# A minibinder interface on a HutD-family protein

Target, a HutD-family protein from Alphaproteobacteria: MQVLRAALRVAAPWKNGGGVTREIAASPPGAGFDDFRWRVSMAEVRSDGPFSLFPEVDRILAVIEGRLALSVAGGGAFDLSPASPPAAFPGDAAATGRLLEGPVLDLNVMTRRGDVTGALERLEIHQPLVLRPFAGERVVVAASGPLLAVSGGPPISLARFDALLLEPGETATLEAARPATAYLAVFR

Starting design, a minibinder of 67 residues: MKLKGYSIETLKKIARAYGMLIHKWDGIYYLILPNAGSLEYDPKDKEWKDKLADVVEKEVDEYDARQ

A model of the two together, with the target as the first chain:
């Protein structure tokens, strides 16, 4: 189990100046855009515009703050907010975003098509939530505020936007002092 | 608010209402602060519970002052 601190992330400003991306985790470690199997990132989106194209990549996008109108060529239109489900779409389909309520903070999950299947779920934590053993890798992101993670050792305190990488077969119990939101990315 | 003299179970409830968690592992008590900071209290220190209560009391007082 690996703790991924938000404060240690490297900001990657977009070339057009419309946002900033921070990678949370990628597999294999140190992989670039041409050779990752999966990648989880958080982005601050400050302007309308097109999304980058990623050949043979599937994407899942969740909005943590703000509201985003996402249009995908040949596919769906999505009205994304912290209350809506994450949107799944092909990373090699043309996609554009419009900011409906100021800047957007999003969580982005990418998987190499045919190699890895991903899923992204918003967790509502009102009481201790057990993450049962799972055969693949998982990433948990603290989205609304601090979380406590318990896994057979000293408790792990997560500040907002800190994450946990769970290896196959690992388990943890998530707890919050007050109702909290987290995101769970699951990779097969 | 004076919190010395309460049971650990009552301190857990008060702490939670103010955005803190008290967790026990391997005989050690952990206080998780609202900023995600963590403090440890060892029951071998006879004053452990009073020290934990003092910190909870400070956080409660700071919270109430911001209201």
């Amino acid at each position: 189990m690996q703790v991924l601190r938000a404060a240690l992330r490297v900001a990657a400003p977009w070339k057009n100046g419309g946002g900033v991306t921070r990678e949370i985790a990628a597999s294999p470690p140190g992989a670039g855009f041409d050779d990752f199997r999966w990648r989880v990132s958080m982005a601050e989106v400050r302007s309308d515009g097109p999304f980058s194209l990623f050949p043979e990549v599937d994407r899942i996008l969740a909005v943590i703050e703000g509201r985003l109108a996402l249009s995908v060529a040949g596919g769906g239109a999505f009205d994304l907010s912290p209350a809506s489900p994450p949107a799944a779409f092909p990373g090699d389909a043309a996609a554009t975003g419009r900011l409906l309520e100021g800047p957007v903070l999003d969580l982005n999950v990418m998987t190499r098509r045919g190699d890895v299947t991903g899923a992204l779920e918003r967790l509502e934590i009102h009481q201790p939530l057990v993450l049962r053993p799972f055969a693949g890798e998982r990433v948990v992101v603290a989205a609304s505020g601090p979380l406590l993670a318990v896994s057979g050792g000293p408790p792990i305190s997560l500040a907002r936007f800190d994450a946990l990488l769970l290896e196959p077969g690992e388990t943890a119990t998530l707890e919050a002092a007050r109702p909290a939101t987290a995101y769970l990315a699951v990779f097969r | 608010m004076k919190l010395k003299g309460y049971s650990i179970e009552t301190l857990k409830k008060i702490a939670r209402a103010y955005g803190m968690l008290i967790h026990k592992w391997d005989g050690i008590y952990y206080l998780i602060l609202p900023n995600a900071g963590s403090l440890e209290y060892d029951p071998k220190d006879k004053e452990w519970k009073d020290k934990l209560a003092d910190v909870v009391e400070k956080e409660v007082d700071e919270y109430d002052a911001r209201q």

The site comprises target strand residues L148, V150, S157, L158 and E175, together with the loop residues P146, G152 to P155, A159 and A176 to R178. It is largely nonpolar, with exposed backbone groups and a charged residue at each end of the E175 to R178 stretch. Throughout, residues numbered above 100 belong to the target and the rest to the binder.

In helix 1 of the starting design, R16 forms a salt bridge with E175, lies against A177 and hydrogen bonds to the backbone of A176 and A177. The backbone of A17 hydrogen bonds to R178. In strand 1, L21 rests against L148 and E175 to A177, while H23 covers L148, V150 and P155. W25 lies over G153 and P154 and hydrogen bonds to the G153 backbone. In strand 2, Y30 meets P155, and I32 meets L148 and S157. In strand 3, A36 touches A159 and makes a backbone hydrogen bond to S157.

All structures and binding effects described here come from computation, not from laboratory measurement. Each variant is built from and compared with the working design, the highest-ranking sequence up to that point.

## Helix 1 and strand 3

The first variant changes R to M at position 16, A to L at 17 and Y to F at 30, and it ranks worse. M16 still lies against A177, but the salt bridge and backbone hydrogen bonds of the arginine are gone. L17 only grazes R178, without the earlier hydrogen bond. F30 keeps the P155 contact, and W25 gains a hydrogen bond to the G152 backbone. The lost polar contacts are a plausible cause, although the mutations cannot be judged separately.

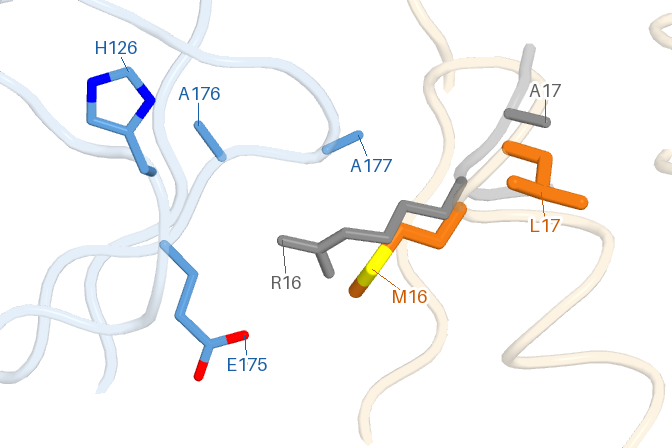
R to M at position 16 and A to L at 17 near H126 and E175 to A177, with old side chains in gray, new ones in orange and target residues in blue. Throughout, dashed lines are the polar contacts of just the one model drawn; the discussion ignores those that don't recur across predictions.

With A to R at position 36, predicted affinity is lower. The alanine touches A159 and bonds to S157 through its backbone, whereas the arginine makes no lasting contact with the target. I32 also shifts from S157 to P155. A long, charged side chain appears to fit poorly where strand 3 approaches the target closely.

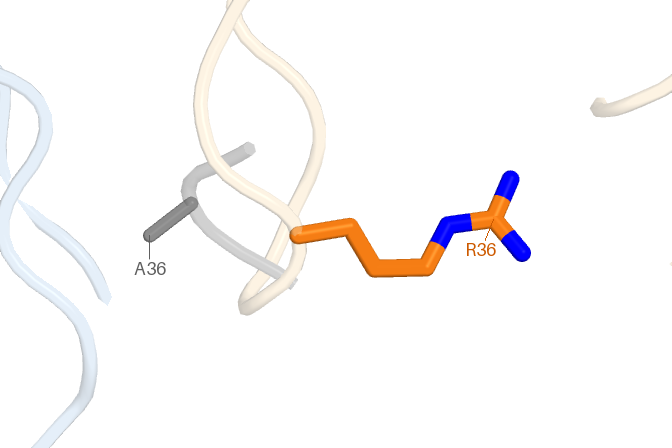
A to R at position 36, with the old binder laid onto the new pose and no target residue near enough to be drawn.

## Strand 1 and the loop before it

Changing M to T at position 20 makes the variant rank far worse. M20 sits in a loop and only brushes A177, yet with threonine the binder can no longer be placed reliably on the target. So light a contact does not explain the result. The methionine may support the binder's own fold, or the branched threonine may distort the loop next to L21.

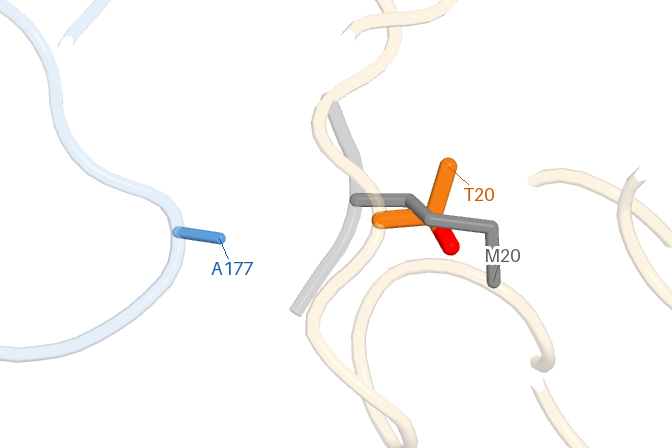
M to T at position 20, beside target A177.

The next variant combines R to K at position 16, W to Y at 25 and G to E at 37, and predicted affinity is essentially unchanged. K16 touches A177 but makes neither the salt bridge nor the hydrogen bonds of R16. Y25 loses the hydrogen bond to G153 while covering G152, G153 and P154. E37 gives up the glycine's faint contact with S157, and A36 gains contact with P146. Gains and losses may be cancelling, and the working design is retained.

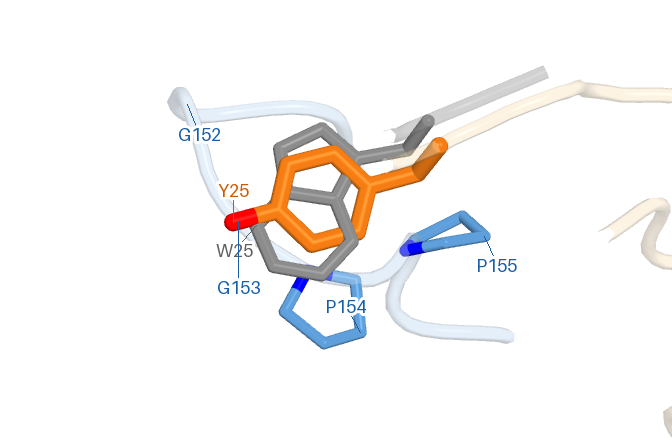
W to Y at position 25, beside target G152 to P155.

When M to Y at position 20, L to Y at 21 and H to W at 23 are made together, the modelled interface deteriorates sharply. No dependable binding arrangement emerges. L21 and H23 normally share the nonpolar surface around L148, and larger rings may overcrowd it. The variant also removes M20, already seen to be sensitive, so the cause is uncertain.

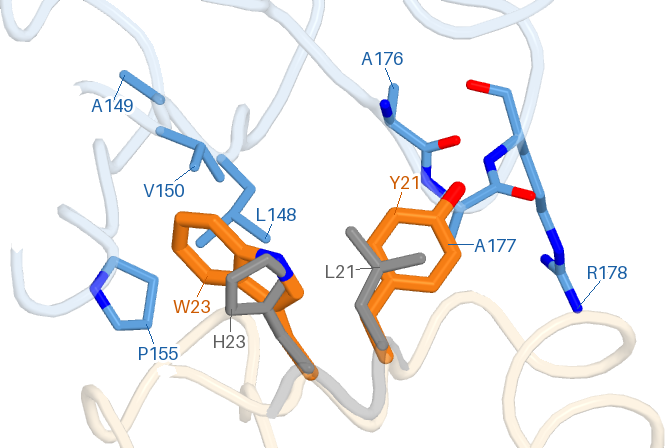
L to Y at position 21 and H to W at 23, laid onto the earlier pose near target L148, V150, P155 and A176 to R178.

## Helix 1 with the sheet

A variant with R to Y at position 16, G to D at 19 and I to N at 32 ranks far lower. Its placement on the target is unresolved, so only the old contacts are informative. Tyrosine cannot form the salt bridge to E175, and asparagine puts a polar amide where I32 meets L148. G19 lies in the loop just within reach of A177 and R178, where aspartate adds bulk and restricts the backbone. Any of these could contribute.

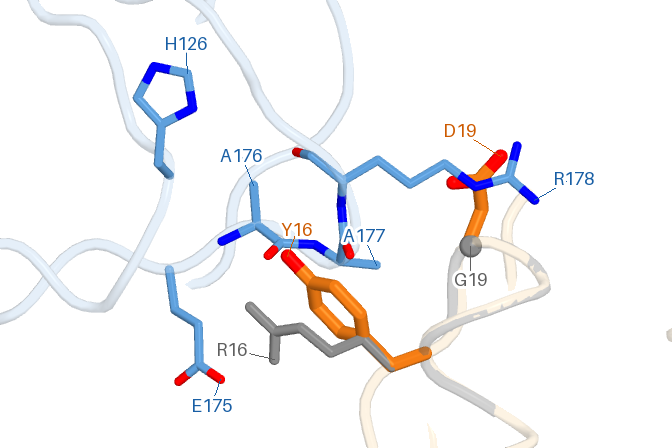
R to Y at position 16 and G to D at 19, laid onto the earlier pose near target H126 and E175 to R178.

Together, I to L at position 8, R to K at 16 and W to K at 25 are expected to hurt binding severely. Again the model settles on no clear complex. I8, in helix 1, has no regular target contact, and K16 has already appeared in a variant that held its rank. Suspicion therefore falls on K25, which replaces the flat ring over G153 and P154 with a flexible, charged chain. An effect of L8 on the fold is not excluded.

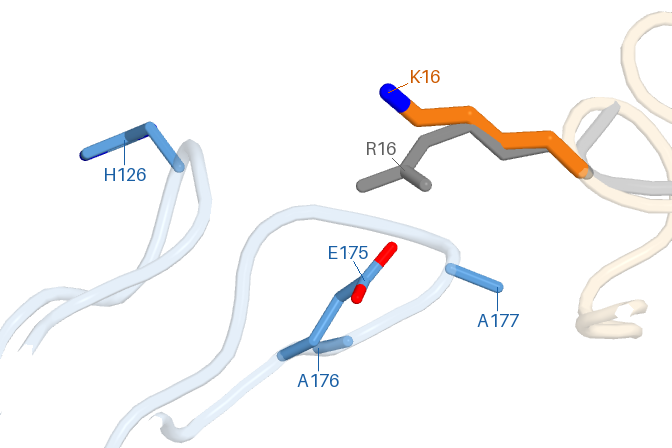
R to K at position 16, laid onto the earlier pose near target H126 and E175 to A177.

Predicted affinity is much lower with A to R at position 17, Y to F at 30 and A to L at 36. R17 retains the backbone hydrogen bond to R178, but introduces a positive charge near that arginine. F30 still meets P155. L36 touches P146, S157 and A159, yet its backbone hydrogen bond to S157 is lost, as is the contact between I32 and S157. Both losses also accompany R36, which suggests that bulk at this position displaces the strand, though L36 is not tested alone.

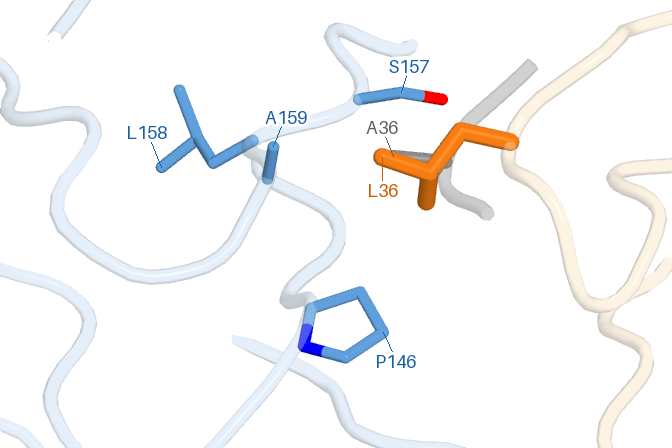
A to L at position 36, beside target P146 and S157 to A159.

## The rim and center of the interface

On its own, G to E at position 37 ranks better, and this variant becomes the working design. The glycine only skims S157 and the glutamate has no persistent target contact, so contacts do not account for the gain. Glutamate may steady strand 3, since glycine is flexible and generally a poor strand former.

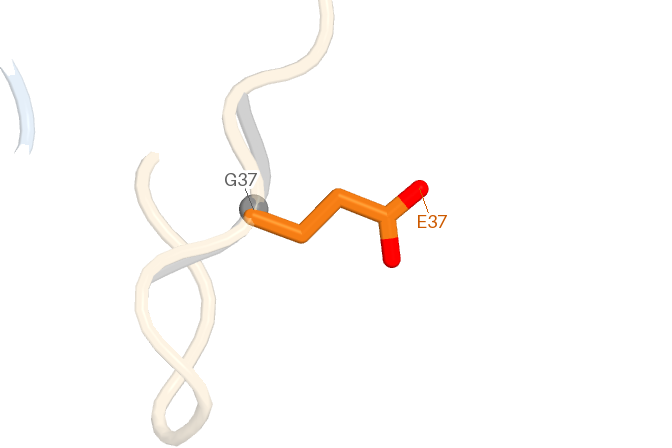
G to E at position 37, with no target residue near enough to be drawn.

W to Y at position 25, now made alone, leaves the ranking about level. Tyrosine keeps the contacts with G153 and P154, extends to G152, and hydrogen bonds to the backbone of G152 in place of G153. Either flat, hydrogen-bonding ring seems to suit this glycine and proline loop, and W25 stays. The result also implies that, in the earlier variant containing Y25 and E37, K16 probably offset the benefit of E37.

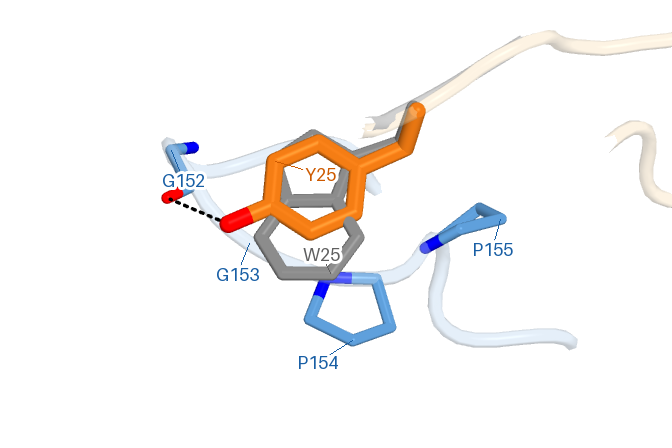
W to Y at position 25, over target G152 to P155.

Predicted affinity is little affected by Y to F at position 18. Both rings make only marginal contact with R178 from helix 1, so the hydroxyl group appears dispensable. The working design keeps Y18.

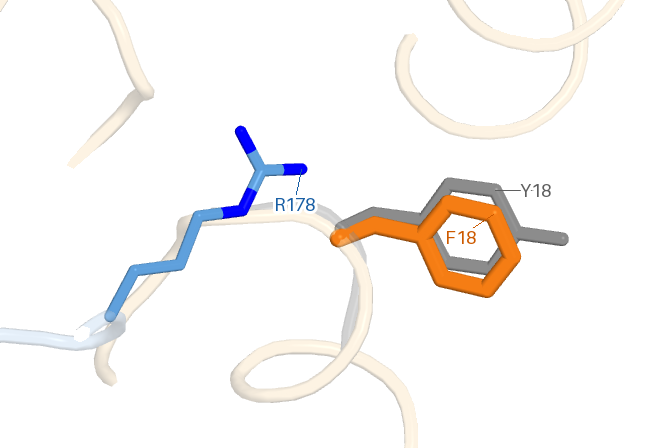
Y to F at position 18, beside target R178.

The modelled interface deteriorates greatly with L to D at position 21. The leucine fits between L148 and the E175 to A177 stretch, and with aspartate no credible complex is obtained. Burying a carboxylate against nonpolar groups, close to the negative E175, is probably costly. This single mutation marks L21 as central to the predicted interface.

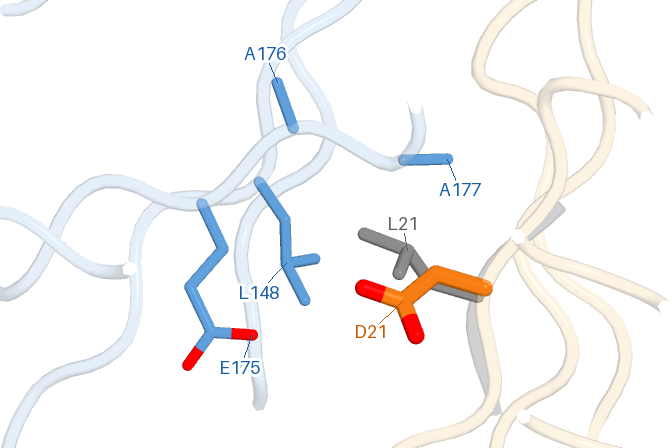
L to D at position 21, among target L148 and E175 to A177.

## Outer positions and strands 2 and 3

With T to E at position 10, the variant ranks higher and becomes the working design. Neither residue engages the target consistently, so any explanation is indirect. Glutamate favors helices more than threonine does and may stabilize helix 1, which presents R16.

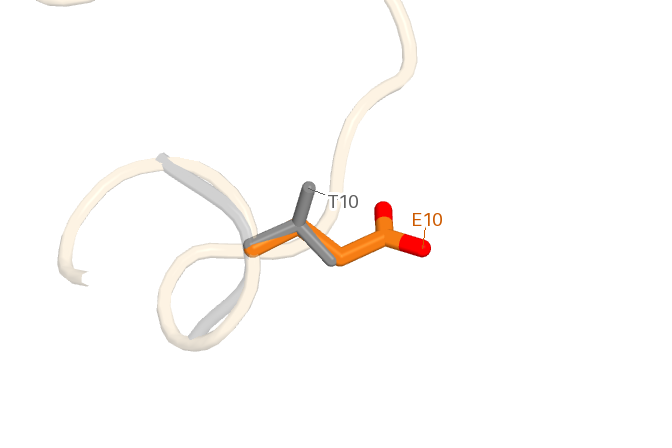
T to E at position 10, with no target residue near enough to be drawn.

Y to A at position 6, S to M at 38 and K to L at 49 are jointly expected to help binding, and all are carried forward. Positions 6, in a loop, and 49, in helix 2, lack stable target contacts before and after. S38 also has none, but M38 reaches from strand 3 to P155 and S157, and I32 gains contact with P146. The flexible, nonpolar methionine plausibly extends the buried surface, although no variant isolates its contribution.

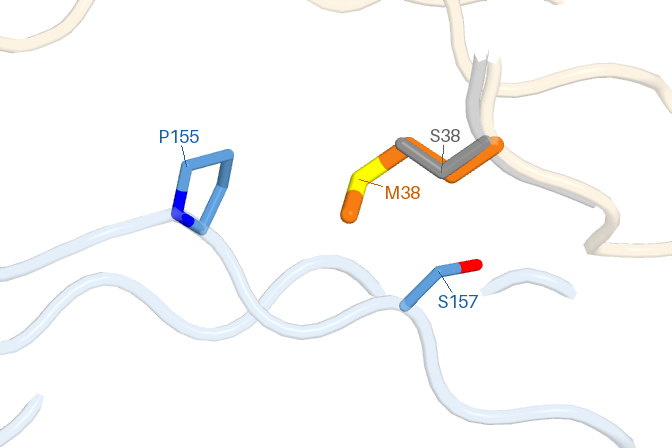
S to M at position 38, beside target P155 and S157.

A variant carrying G to W at position 19, I to Y at 32 and P to K at 34 ranks far worse. Its position on the target cannot be predicted with confidence. In the working design, I32 fits against P146, L148 and S157, where tyrosine may be too large. G19 lightly touches P146, A177 and R178, and P34 just reaches P146. Replacing this glycine and proline may also reshape their loops, so no single mutation can be blamed.

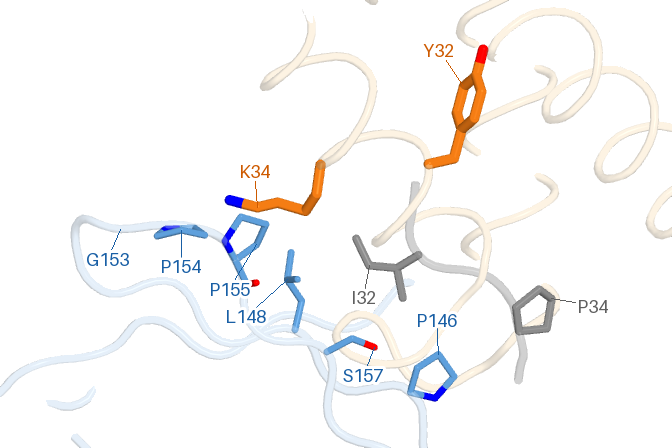
P to K at position 34 and I to Y at 32, laid onto the earlier pose near target P146, L148, G153 to P155 and S157.

## The final design

The best design overall carries A6, E10, E37, M38 and L49. It ranks far better than the starting design, and its interface is predicted with confidence.

Final sequence: MKLKGASIEELKKIARAYGMLIHKWDGIYYLILPNAEMLEYDPKDKEWLDKLADVVEKEVDEYDARQ

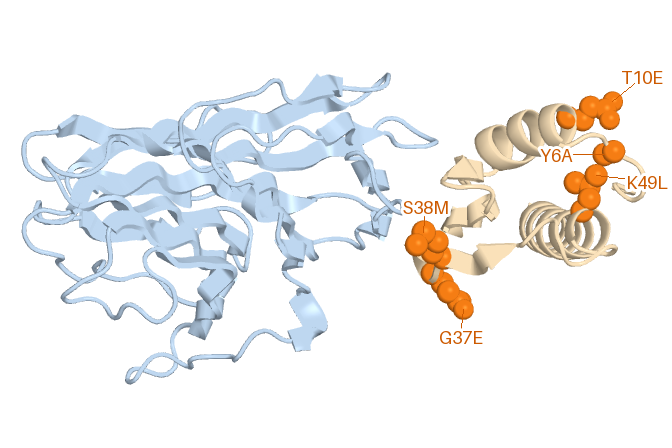
The whole final complex, with the target in pale blue, the binder in pale orange and side chains that differ from the start as orange spheres.

## What the target wants from a binder

The predictions favor a snug nonpolar center, with L21, H23 and I32 around target L148 and with Y30 and M38 against P155. At one side, they favor arginine at position 16, which pairs with E175 and bonds to the A176 backbone. At the other, position 25 suits an aromatic ring able to hydrogen bond, either tryptophan or tyrosine. A small residue at position 36 appears to preserve the backbone hydrogen bond to S157. Away from direct contact, glutamate is favored at positions 10 and 37, possibly because it steadies the binder.

The clearest changes to avoid are aspartate at position 21, arginine at 36 and threonine in place of M20. Evidence from combined mutations also argues, less firmly, against larger rings at 21, 23 and 32, a polar residue at 32, lysine at 25, and replacement of A17, G19 or P34.